# Reading a minibinder interface, variant by variant

The target is a pyridoxamine 5'-phosphate oxidase N-terminal domain-containing protein from Candidatus Schekmanbacteria. Its site spans strands, loops and helices, mixing hydrophobic and charged side chains. The binder is a helical, 72-residue minibinder.

Target sequence: MARITVTRTSDRLKKALDNAGIKLKENLTPESAEKAITEFISENNVLHLATSRNNIPRCTPLEYKHKGLNLYVFSEGGAKIAFIRENPNVAVSIASPYNPKENFFGARGLQIWGKAKIYARFKERDEFKATVKKLGIDETRFPPDINFKIIVIEPEKIKYRDTRNGYRGITWFKD

Starting binder: MSRSLRRLIERIRRIINADRLLSDRELDELIRRLFEAMRNEGFDDDSFESSQLMMLIIRLIENNERLKRRRR

Structure prediction before any mutation:
């Protein structure tokens, strides 16, 4: 059962928001938070995936698909796959560019903490097939000799900020 | 990026943007050619270029399936 917390607004920040004409959203629920986060995810096309192995981090920019809050990355391979197989703990950031000189409160972004799974076409066959079907992708169009991998990112915690649109700071928890 | 890969990418972009429905044969051939060109370029699997090209293939497949459903 998902739950949320909302960042407390200091008196100083309240004054700054009033001066900027920003109205914060009221009565946020887990459902309305998930909708807002999903919309932000759908408005972007690049995530930054953080993985680690033996205290060595990697951060990789990747294009993605999503279904609800889950993120999906298609890849032929690479070190990111090996890192995830050894350590499934991942973080993700997605941020939209803005100009702080013109729009101080224009920053929009999220941070995800969660688990990643690897579904390799030839090893995790059933999971791979189910996933591409869920995403509306006809697997038979992939060359039959290529072992594609899907990185499935499942959030456990999401921090989301979009102050201009009324989201001062939301922390979403899967449980 | 080679001249041949750039031409192939632009061809695929035009197909998607024009909502041009491909036969199964045409679709499979374009996907095969793109993968062959990617391997000939030697892009690192961790590169952003590899991610972009993988997503272009996904978009081509999705768009063609969408167009098929509309024609019934």
């Amino acid at each position: 059962m998902a739950r949320i917390t909302v960042t407390r607004t200091s008196d100083r920040l309240k004054k700054a928001l009033d001066n900027a004409g920003i109205k914060l959203k009221e009565n946020l629920t887990p459902e309305s938070a998930e909708k807002a986060i999903t919309e932000f995810i759908s408005e972007n096309n690049v995530l930054h995936l953080a993985t680690s192995r033996n205290n060595i981090p990697r951060c990789t920019p990747l294009e993605y698909k999503h279904k609800g809050l889950n993120l999906y990355v298609f890849s032929e391979g690479g070190a990111k796959i090996a890192f995830i197989r050894e350590n499934p703990n991942v973080a993700v950031s997605i941020a939209s560019p803005y100009n702080p000189k013109e729009n101080f409160f224009g920053a929009r972004g999220l941070q995800i903490w969660g688990k990643a799974k690897i579904y390799a076409r030839f090893k995790e066959r059933d999971e791979f097939k189910a996933t591409v079907k869920k995403l509306g992708i006809d697997e038979t169009r992939f060359p039959p000799d290529i072992n594609f991998k899907i990185i499935v990112i499942e959030p456990e915690k999401i921090k989301y900020r979009d102050t201009r649109n009324g989201y001062r700071g939301i922390t979403w928890f899967k449980d | 990026m080679s001249r041949s890969l750039r031409r192939l990418i632009e061809r695929i972009r035009r197909i998607i943007n024009a909502d041009r429905l491909l036969s199964d044969r045409e679709l499979d051939e374009l996907i095969r050619r793109l993968f062959e060109a990617m391997r000939n370029e030697g892009f690192d699997d961790d590169s952003f270029e590899s991610s972009q090209l993988m997503m272009l293939i996904i978009r081509l497949i999705e768009n063609n399936e969408r167009l098929k459903r509309r024609r019934r």

Every structure and outcome here comes from computational prediction, not measurement. Replaced residues belong to the binder, and the residues they touch belong to the target.

## 1. Leu27Phe and Glu62Asp

Q: Leu27, in helix 2, rests on Arg141. Glu62, in helix 3, forms a salt bridge with Lys65. Do Leu27Phe and Glu62Asp push predicted affinity up or down?

A: Down, sharply. Both new residues keep those partners, though the binder's Ile31 leaves Arg141 and its Met54 leaves Glu76. The contacts do not readily explain so large a fall, and the starting design stays.

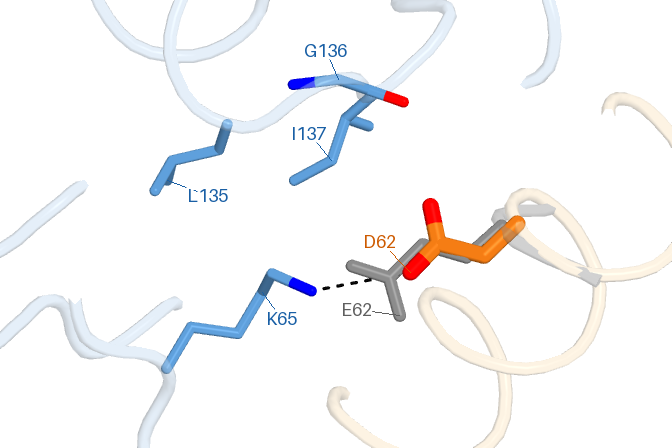
Glu62Asp near target Lys65 and Ile137, with the old side chain gray, the new one orange and target residues blue. Each close-up shows one of several predicted models, with close polar atoms joined by dashes; a bond that most other predictions lack is treated as absent in the text.

## 2. Asp45Lys and Ser50His

Q: Loop residue Asp45 sits against the similarly charged Glu76, while Ser50, in helix 3, has no steady partner. True or false: with Asp45Lys and Ser50His, modelled binding stays about equal?

A: False; it improves, and this becomes the running best. Lys45 keeps a backbone hydrogen bond to Lys80, and His50 hydrogen bonds to Glu76. Removing repulsion and adding a partner could each help.

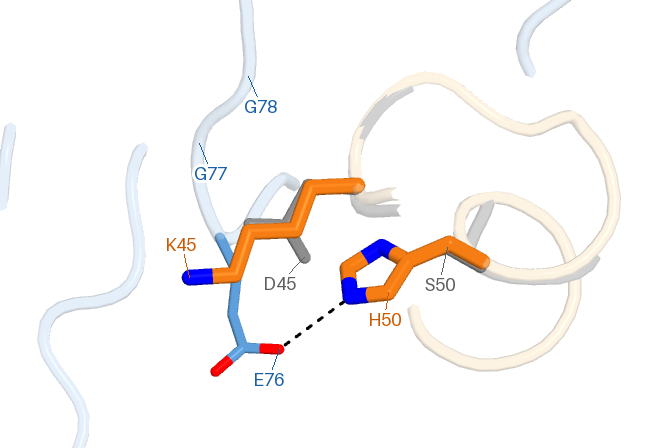
Asp45Lys and Ser50His beside target Glu76, Gly77 and Gly78.

## 3. Asp46Glu and Ile58Gln

Q: Loop residue Asp46 bridges Arg58 and Lys80 and hydrogen bonds to the backbone of Ala79 and Lys80. Ile58, in helix 3, nestles against Phe74, Ile137 and Phe142. How do Asp46Glu and Ile58Gln affect predicted recognition?

A: It suffers badly. Glu46 loses both links to Lys80, and Gln58 loses Phe142. The longer acid may fit poorly, and a polar amide probably suits the hydrophobic patch less well.

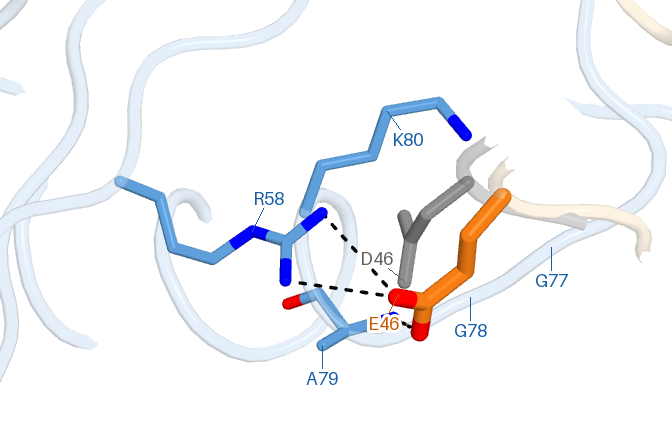
Asp46Glu with target Arg58, Ala79 and Lys80.

## 4. Phe35Leu and Met55Ala

Q: Phe35, in helix 2, covers Pro143, Ile146 and Phe148. Met55, in helix 3, lies along Glu63, Tyr64 and Lys65. Are Phe35Leu and Met55Ala predicted to help, hurt or be neutral?

A: Neutral, so neither is kept. Leu35 retains Ile146 and Phe148, and Ala55 touches only Glu63. A new salt bridge from the binder's Arg32 to Asp145 may offset the lost packing.

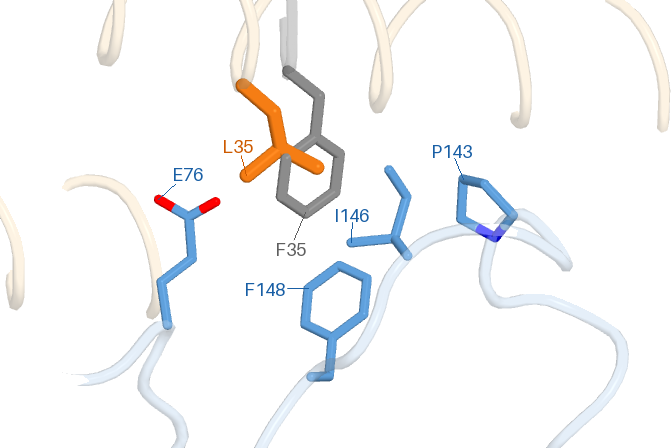
Phe35Leu near target Pro143, Ile146 and Phe148.

## 5. Arg59Lys

Q: Arg59, in helix 3, forms a salt bridge with Glu63. If we make Arg59Lys, do we lose predicted affinity?

A: No, it holds, and the running best stands. Lys59 hardly reaches Glu63, suggesting that the bridge contributes little.

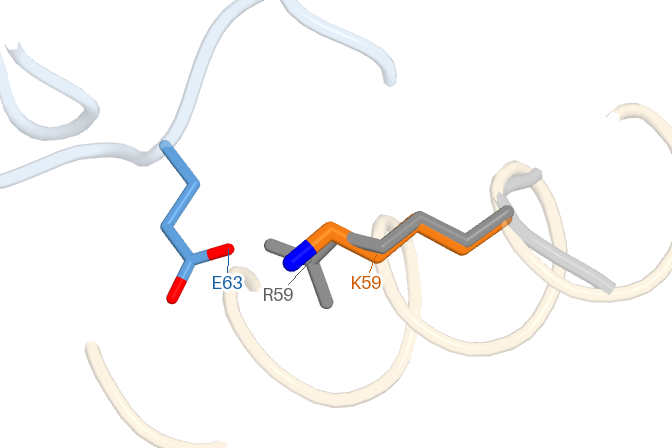
Arg59Lys beside target Glu63.

## 6. Lys45His

Q: Lys45 touches Glu76 and Gly77, and its backbone bonds to Lys80. Does Lys45His enhance modelled binding?

A: No, it is essentially unaltered, and lysine stays. Histidine makes the same contacts, so a full positive charge seems unnecessary.

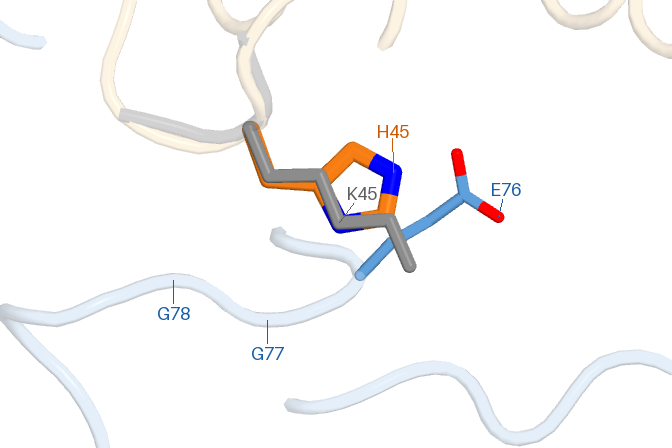
Lys45His beside target Glu76 and Gly77.

## 7. Asp28Glu

Q: Asp28, in helix 2, pairs with Arg141. Which way does Asp28Glu move predicted affinity?

A: Neither way, it seems. Glu28 gives up the bridge and rests on Pro143, while the binder's Arg32 pairs with Asp145, perhaps compensating. Aspartate stays.

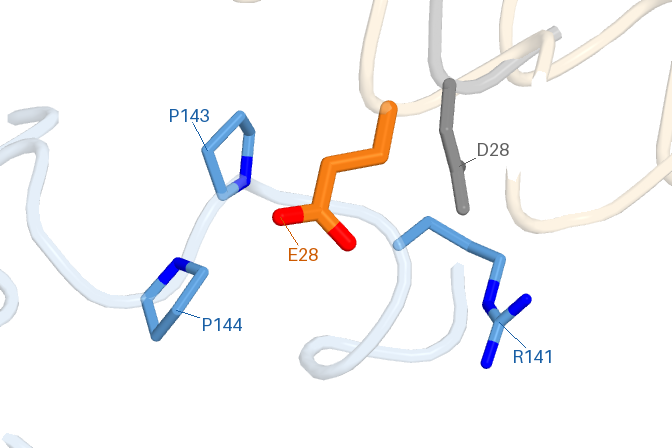
Asp28Glu near target Arg141 and Pro143.

## 8. Lys45Glu and Met55Trp

Q: Lys45 borders Glu76, and Met55 lies along Glu63 to Lys65. True or false: the Lys45Glu, Met55Trp variant is expected to bind about as well as the running best?

A: False; it is predicted to bind far worse. Glu45 puts negative charge back beside Glu76, and Trp55 spreads onto Val73 and Phe74. Repulsion, crowding or both could outweigh the added contacts.

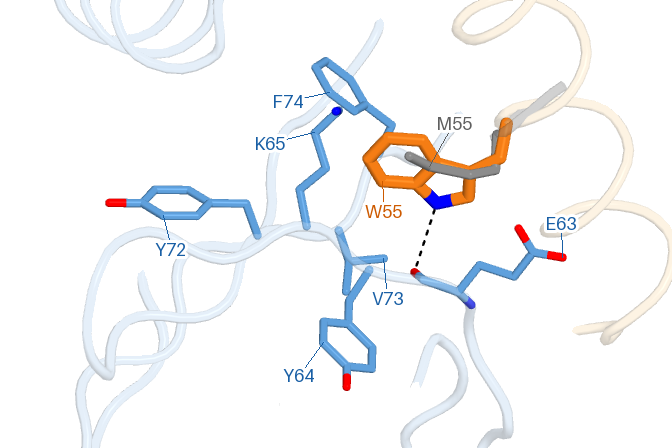
Met55Trp with target Glu63, Tyr64, Lys65, Val73 and Phe74.

## 9. Glu65Gln

Q: Glu65, in helix 3, sits near another acid, Asp138. What does Glu65Gln do to modelled recognition?

A: It improves, giving a new running best. Gln65 hydrogen bonds to the backbone of Gly136 and Asp138 and touches Ile137. The amide likely helps by shedding the repulsive charge and offering a hydrogen bond donor at similar length.

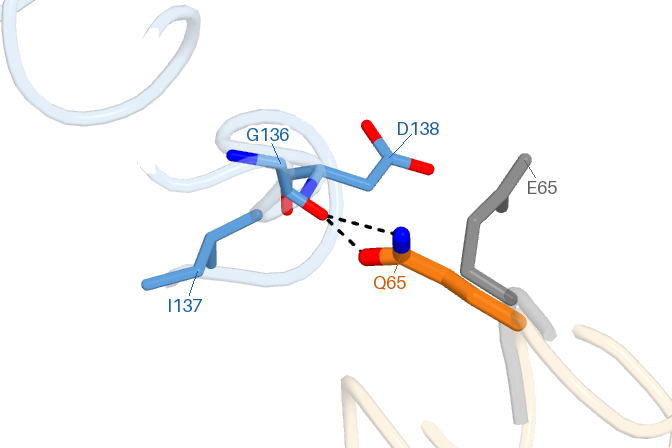
Glu65Gln beside target Gly136, Ile137 and Asp138.

## 10. Ile31Val and Phe48Tyr

Q: Ile31, in helix 2, touches Arg141 and Pro143. Phe48, in helix 3, covers Val46, Pro61 and Leu62. How would you rate Ile31Val with Phe48Tyr: helpful, harmful or neutral?

A: Neutral in the prediction, so neither carries forward. Val31 loses Arg141 and Tyr48 loses Leu62, but these conservative replacements apparently preserve enough packing.

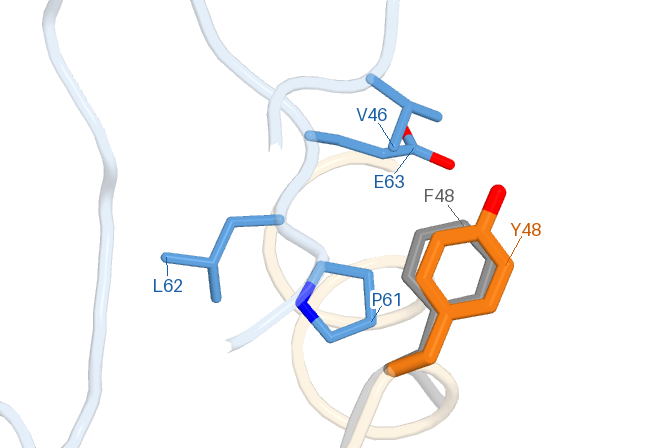
Phe48Tyr near target Val46, Pro61 and Leu62.

## 11. Met54His

Q: Met54, in helix 3, lies among Phe74, Ser75, Glu76 and Phe148. Does Met54His cost predicted affinity?

A: No, it gains some, and this becomes the running best. His54 leaves Phe74 but keeps the others and hydrogen bonds to Glu76. A ring that both packs and donates a hydrogen bond plausibly suits this partly polar spot.

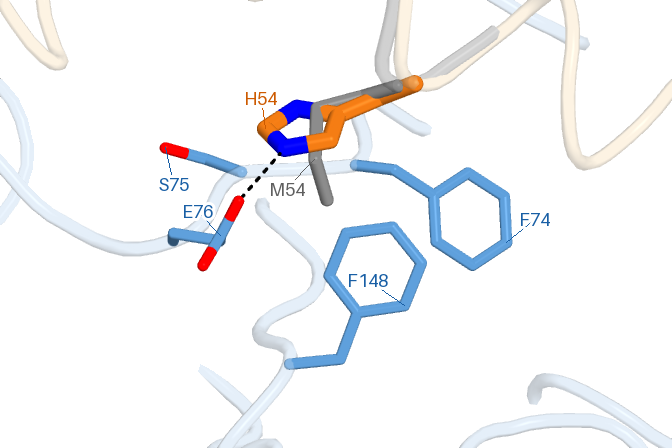
Met54His among target Phe74, Ser75, Glu76 and Phe148.

## 12. Arg32Tyr and Glu62Leu

Q: Arg32, in helix 2, only grazes Pip143's position, Pro143, while Glu62 pairs with Lys65. Do Arg32Tyr and Glu62Leu enhance computed binding?

A: No, it is much the same, and both are set aside. Tyr32 remains peripheral, and Leu62 trades the salt bridge for packing on Ile137, apparently an even exchange.

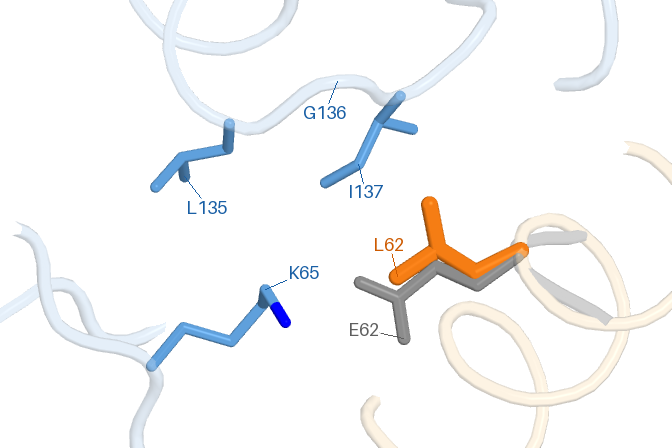
Glu62Leu near target Lys65 and Ile137.

## 13. Arg59Phe

Q: Arg59 still pairs with Glu63. Does Arg59Phe send predicted affinity up or down?

A: Neither, it seems, so arginine stays. Phe59 scarcely meets Glu63. As with lysine, losing this bridge appears to cost little.

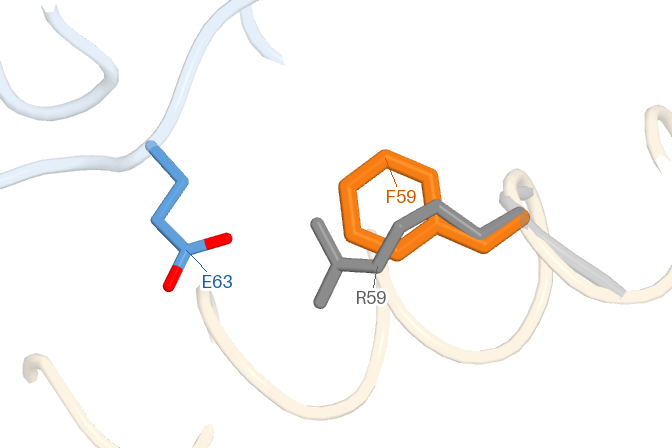
Arg59Phe beside target Glu63.

## 14. Glu62Arg

Q: Glu62 offers Lys65 an opposite charge. True or false: the Glu62Arg variant and the running best bind about equally in the model?

A: True, and the running best stands. Arg62 brings positive charge near Lys65, but it also touches Ile137 and hydrogen bonds to the backbone of Leu135 and Gly136, which may balance the repulsion.

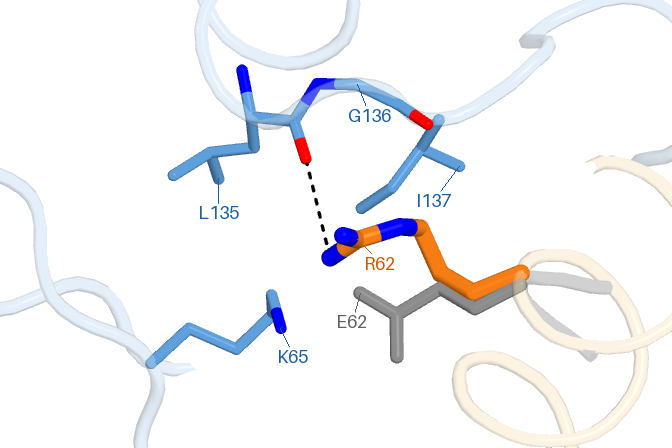
Glu62Arg with target Lys65, Leu135, Gly136 and Ile137.

## 15. Ile58Pro

Q: Ile58 fills the patch formed by Phe74, Ile137 and Phe142. How does Ile58Pro affect predicted recognition?

A: It suffers greatly. Pro58 touches the same residues, but the binder's Gln65 loses its bond to Gly136 and its His50 rearranges its bonds. Proline cannot donate a backbone hydrogen bond, so it probably distorts helix 3.

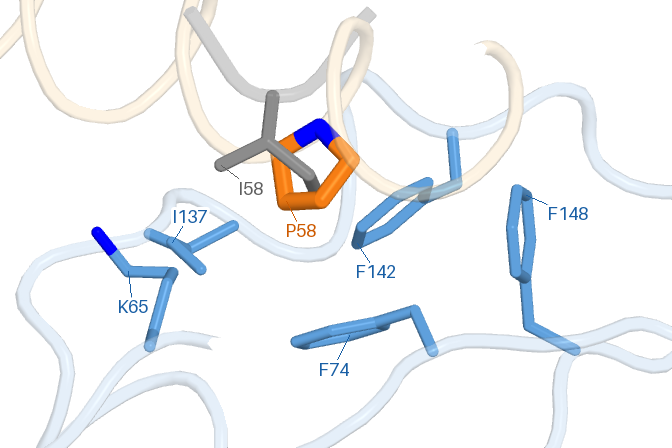
Ile58Pro among target Phe74, Ile137 and Phe142.

## 16. Asp28His and Phe35Leu

Q: Asp28 pairs with Arg141, and Phe35 touches Glu76, Pro143, Ile146 and Phe148. Are Asp28His and Phe35Leu predicted to help, hurt or be neutral?

A: They hurt. His28 exchanges the salt bridge for a bond to the Arg141 backbone and packing on Phe142 to Pro144. Leu35 keeps only Ile146, and the binder's His50 loses its bond to Glu76. Leucine was tolerated in variant 4, so histidine or the combination may be responsible.

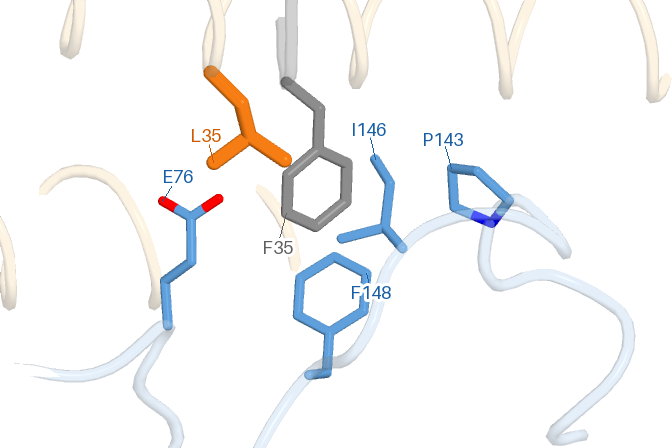
Phe35Leu near target Glu76, Pro143, Ile146 and Phe148.

## 17. Lys45Arg

Q: Lys45 now touches Gly77 and keeps its backbone bond to Lys80. If we make Lys45Arg, does predicted affinity fall?

A: No, it holds level, and lysine stays. Arg45 keeps both contacts and reaches Glu76. Avoiding an acid here seems more important than which basic residue is used.

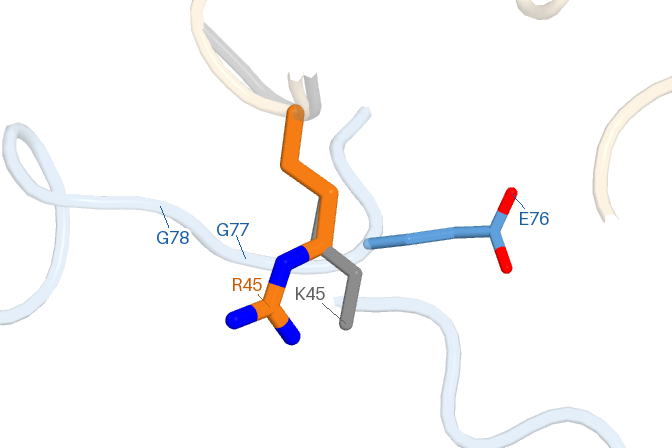
Lys45Arg beside target Glu76 and Gly77.

## 18. Asp24Pro and Asp46Asn

Q: Asp24, in helix 2, pairs with Arg141, and Asp46 with Arg58 and Lys80. Do Asp24Pro and Asp46Asn enhance modelled binding?

A: No, they reduce it. Pro24 hardly reaches Arg141, and Asn46 keeps its bonds to the target backbone but neither salt bridge. Lost charge pairing at either site is a likely cause.

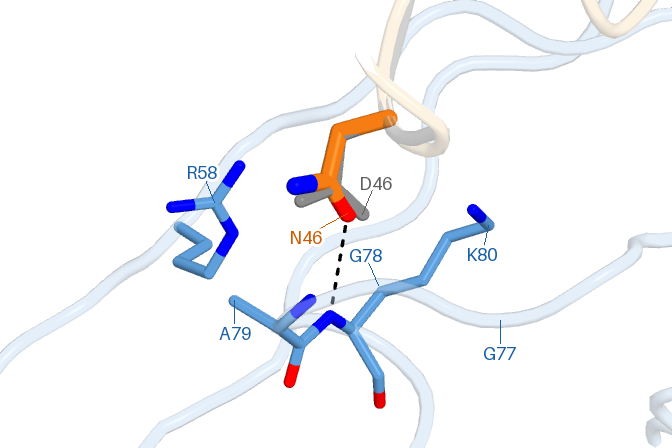
Asp46Asn with target Arg58, Ala79 and Lys80.

## What this target wants

The best design is variant 11, carrying Asp45Lys, Ser50His, Met54His and Glu65Gln. Its interface is confidently modelled, and it is predicted to bind far better than the start.

Final binder: MSRSLRRLIERIRRIINADRLLSDRELDELIRRLFEAMRNEGFDKDSFEHSQLHMLIIRLIENNQRLKRRRR

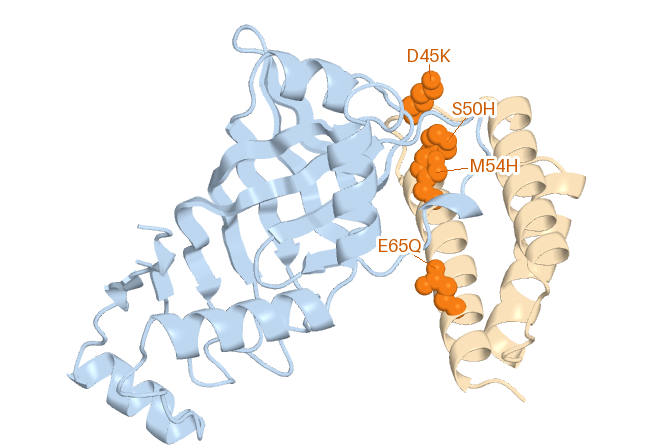
The final complex, with the target pale blue, the binder pale orange and changed side chains as orange spheres.

The predictions favor meeting the target's acids with hydrogen bond donors: binder His50 and His54 for Glu76, and Gln65 for the backbone around Asp138. Binder position 45 accepts lysine, arginine or histidine, and acids are best avoided at 45 and 65.

They also favor a short acid at binder position 46, facing target Arg58 and Lys80, although Asp46 is never replaced alone. Binder Ile58 supplies hydrophobic packing on Phe74, Ile137 and Phe142, flanked by Phe35 and Phe48, while Asp24, Leu27, Asp28 and Ile31 surround target Arg141.

Binder positions 59 and 62 look permissive. Proline at 58 is strongly disfavored, and glutamine at 58, phenylalanine at 27 and tryptophan at 55 deserve caution, since each appears only in a pair predicted to bind far worse.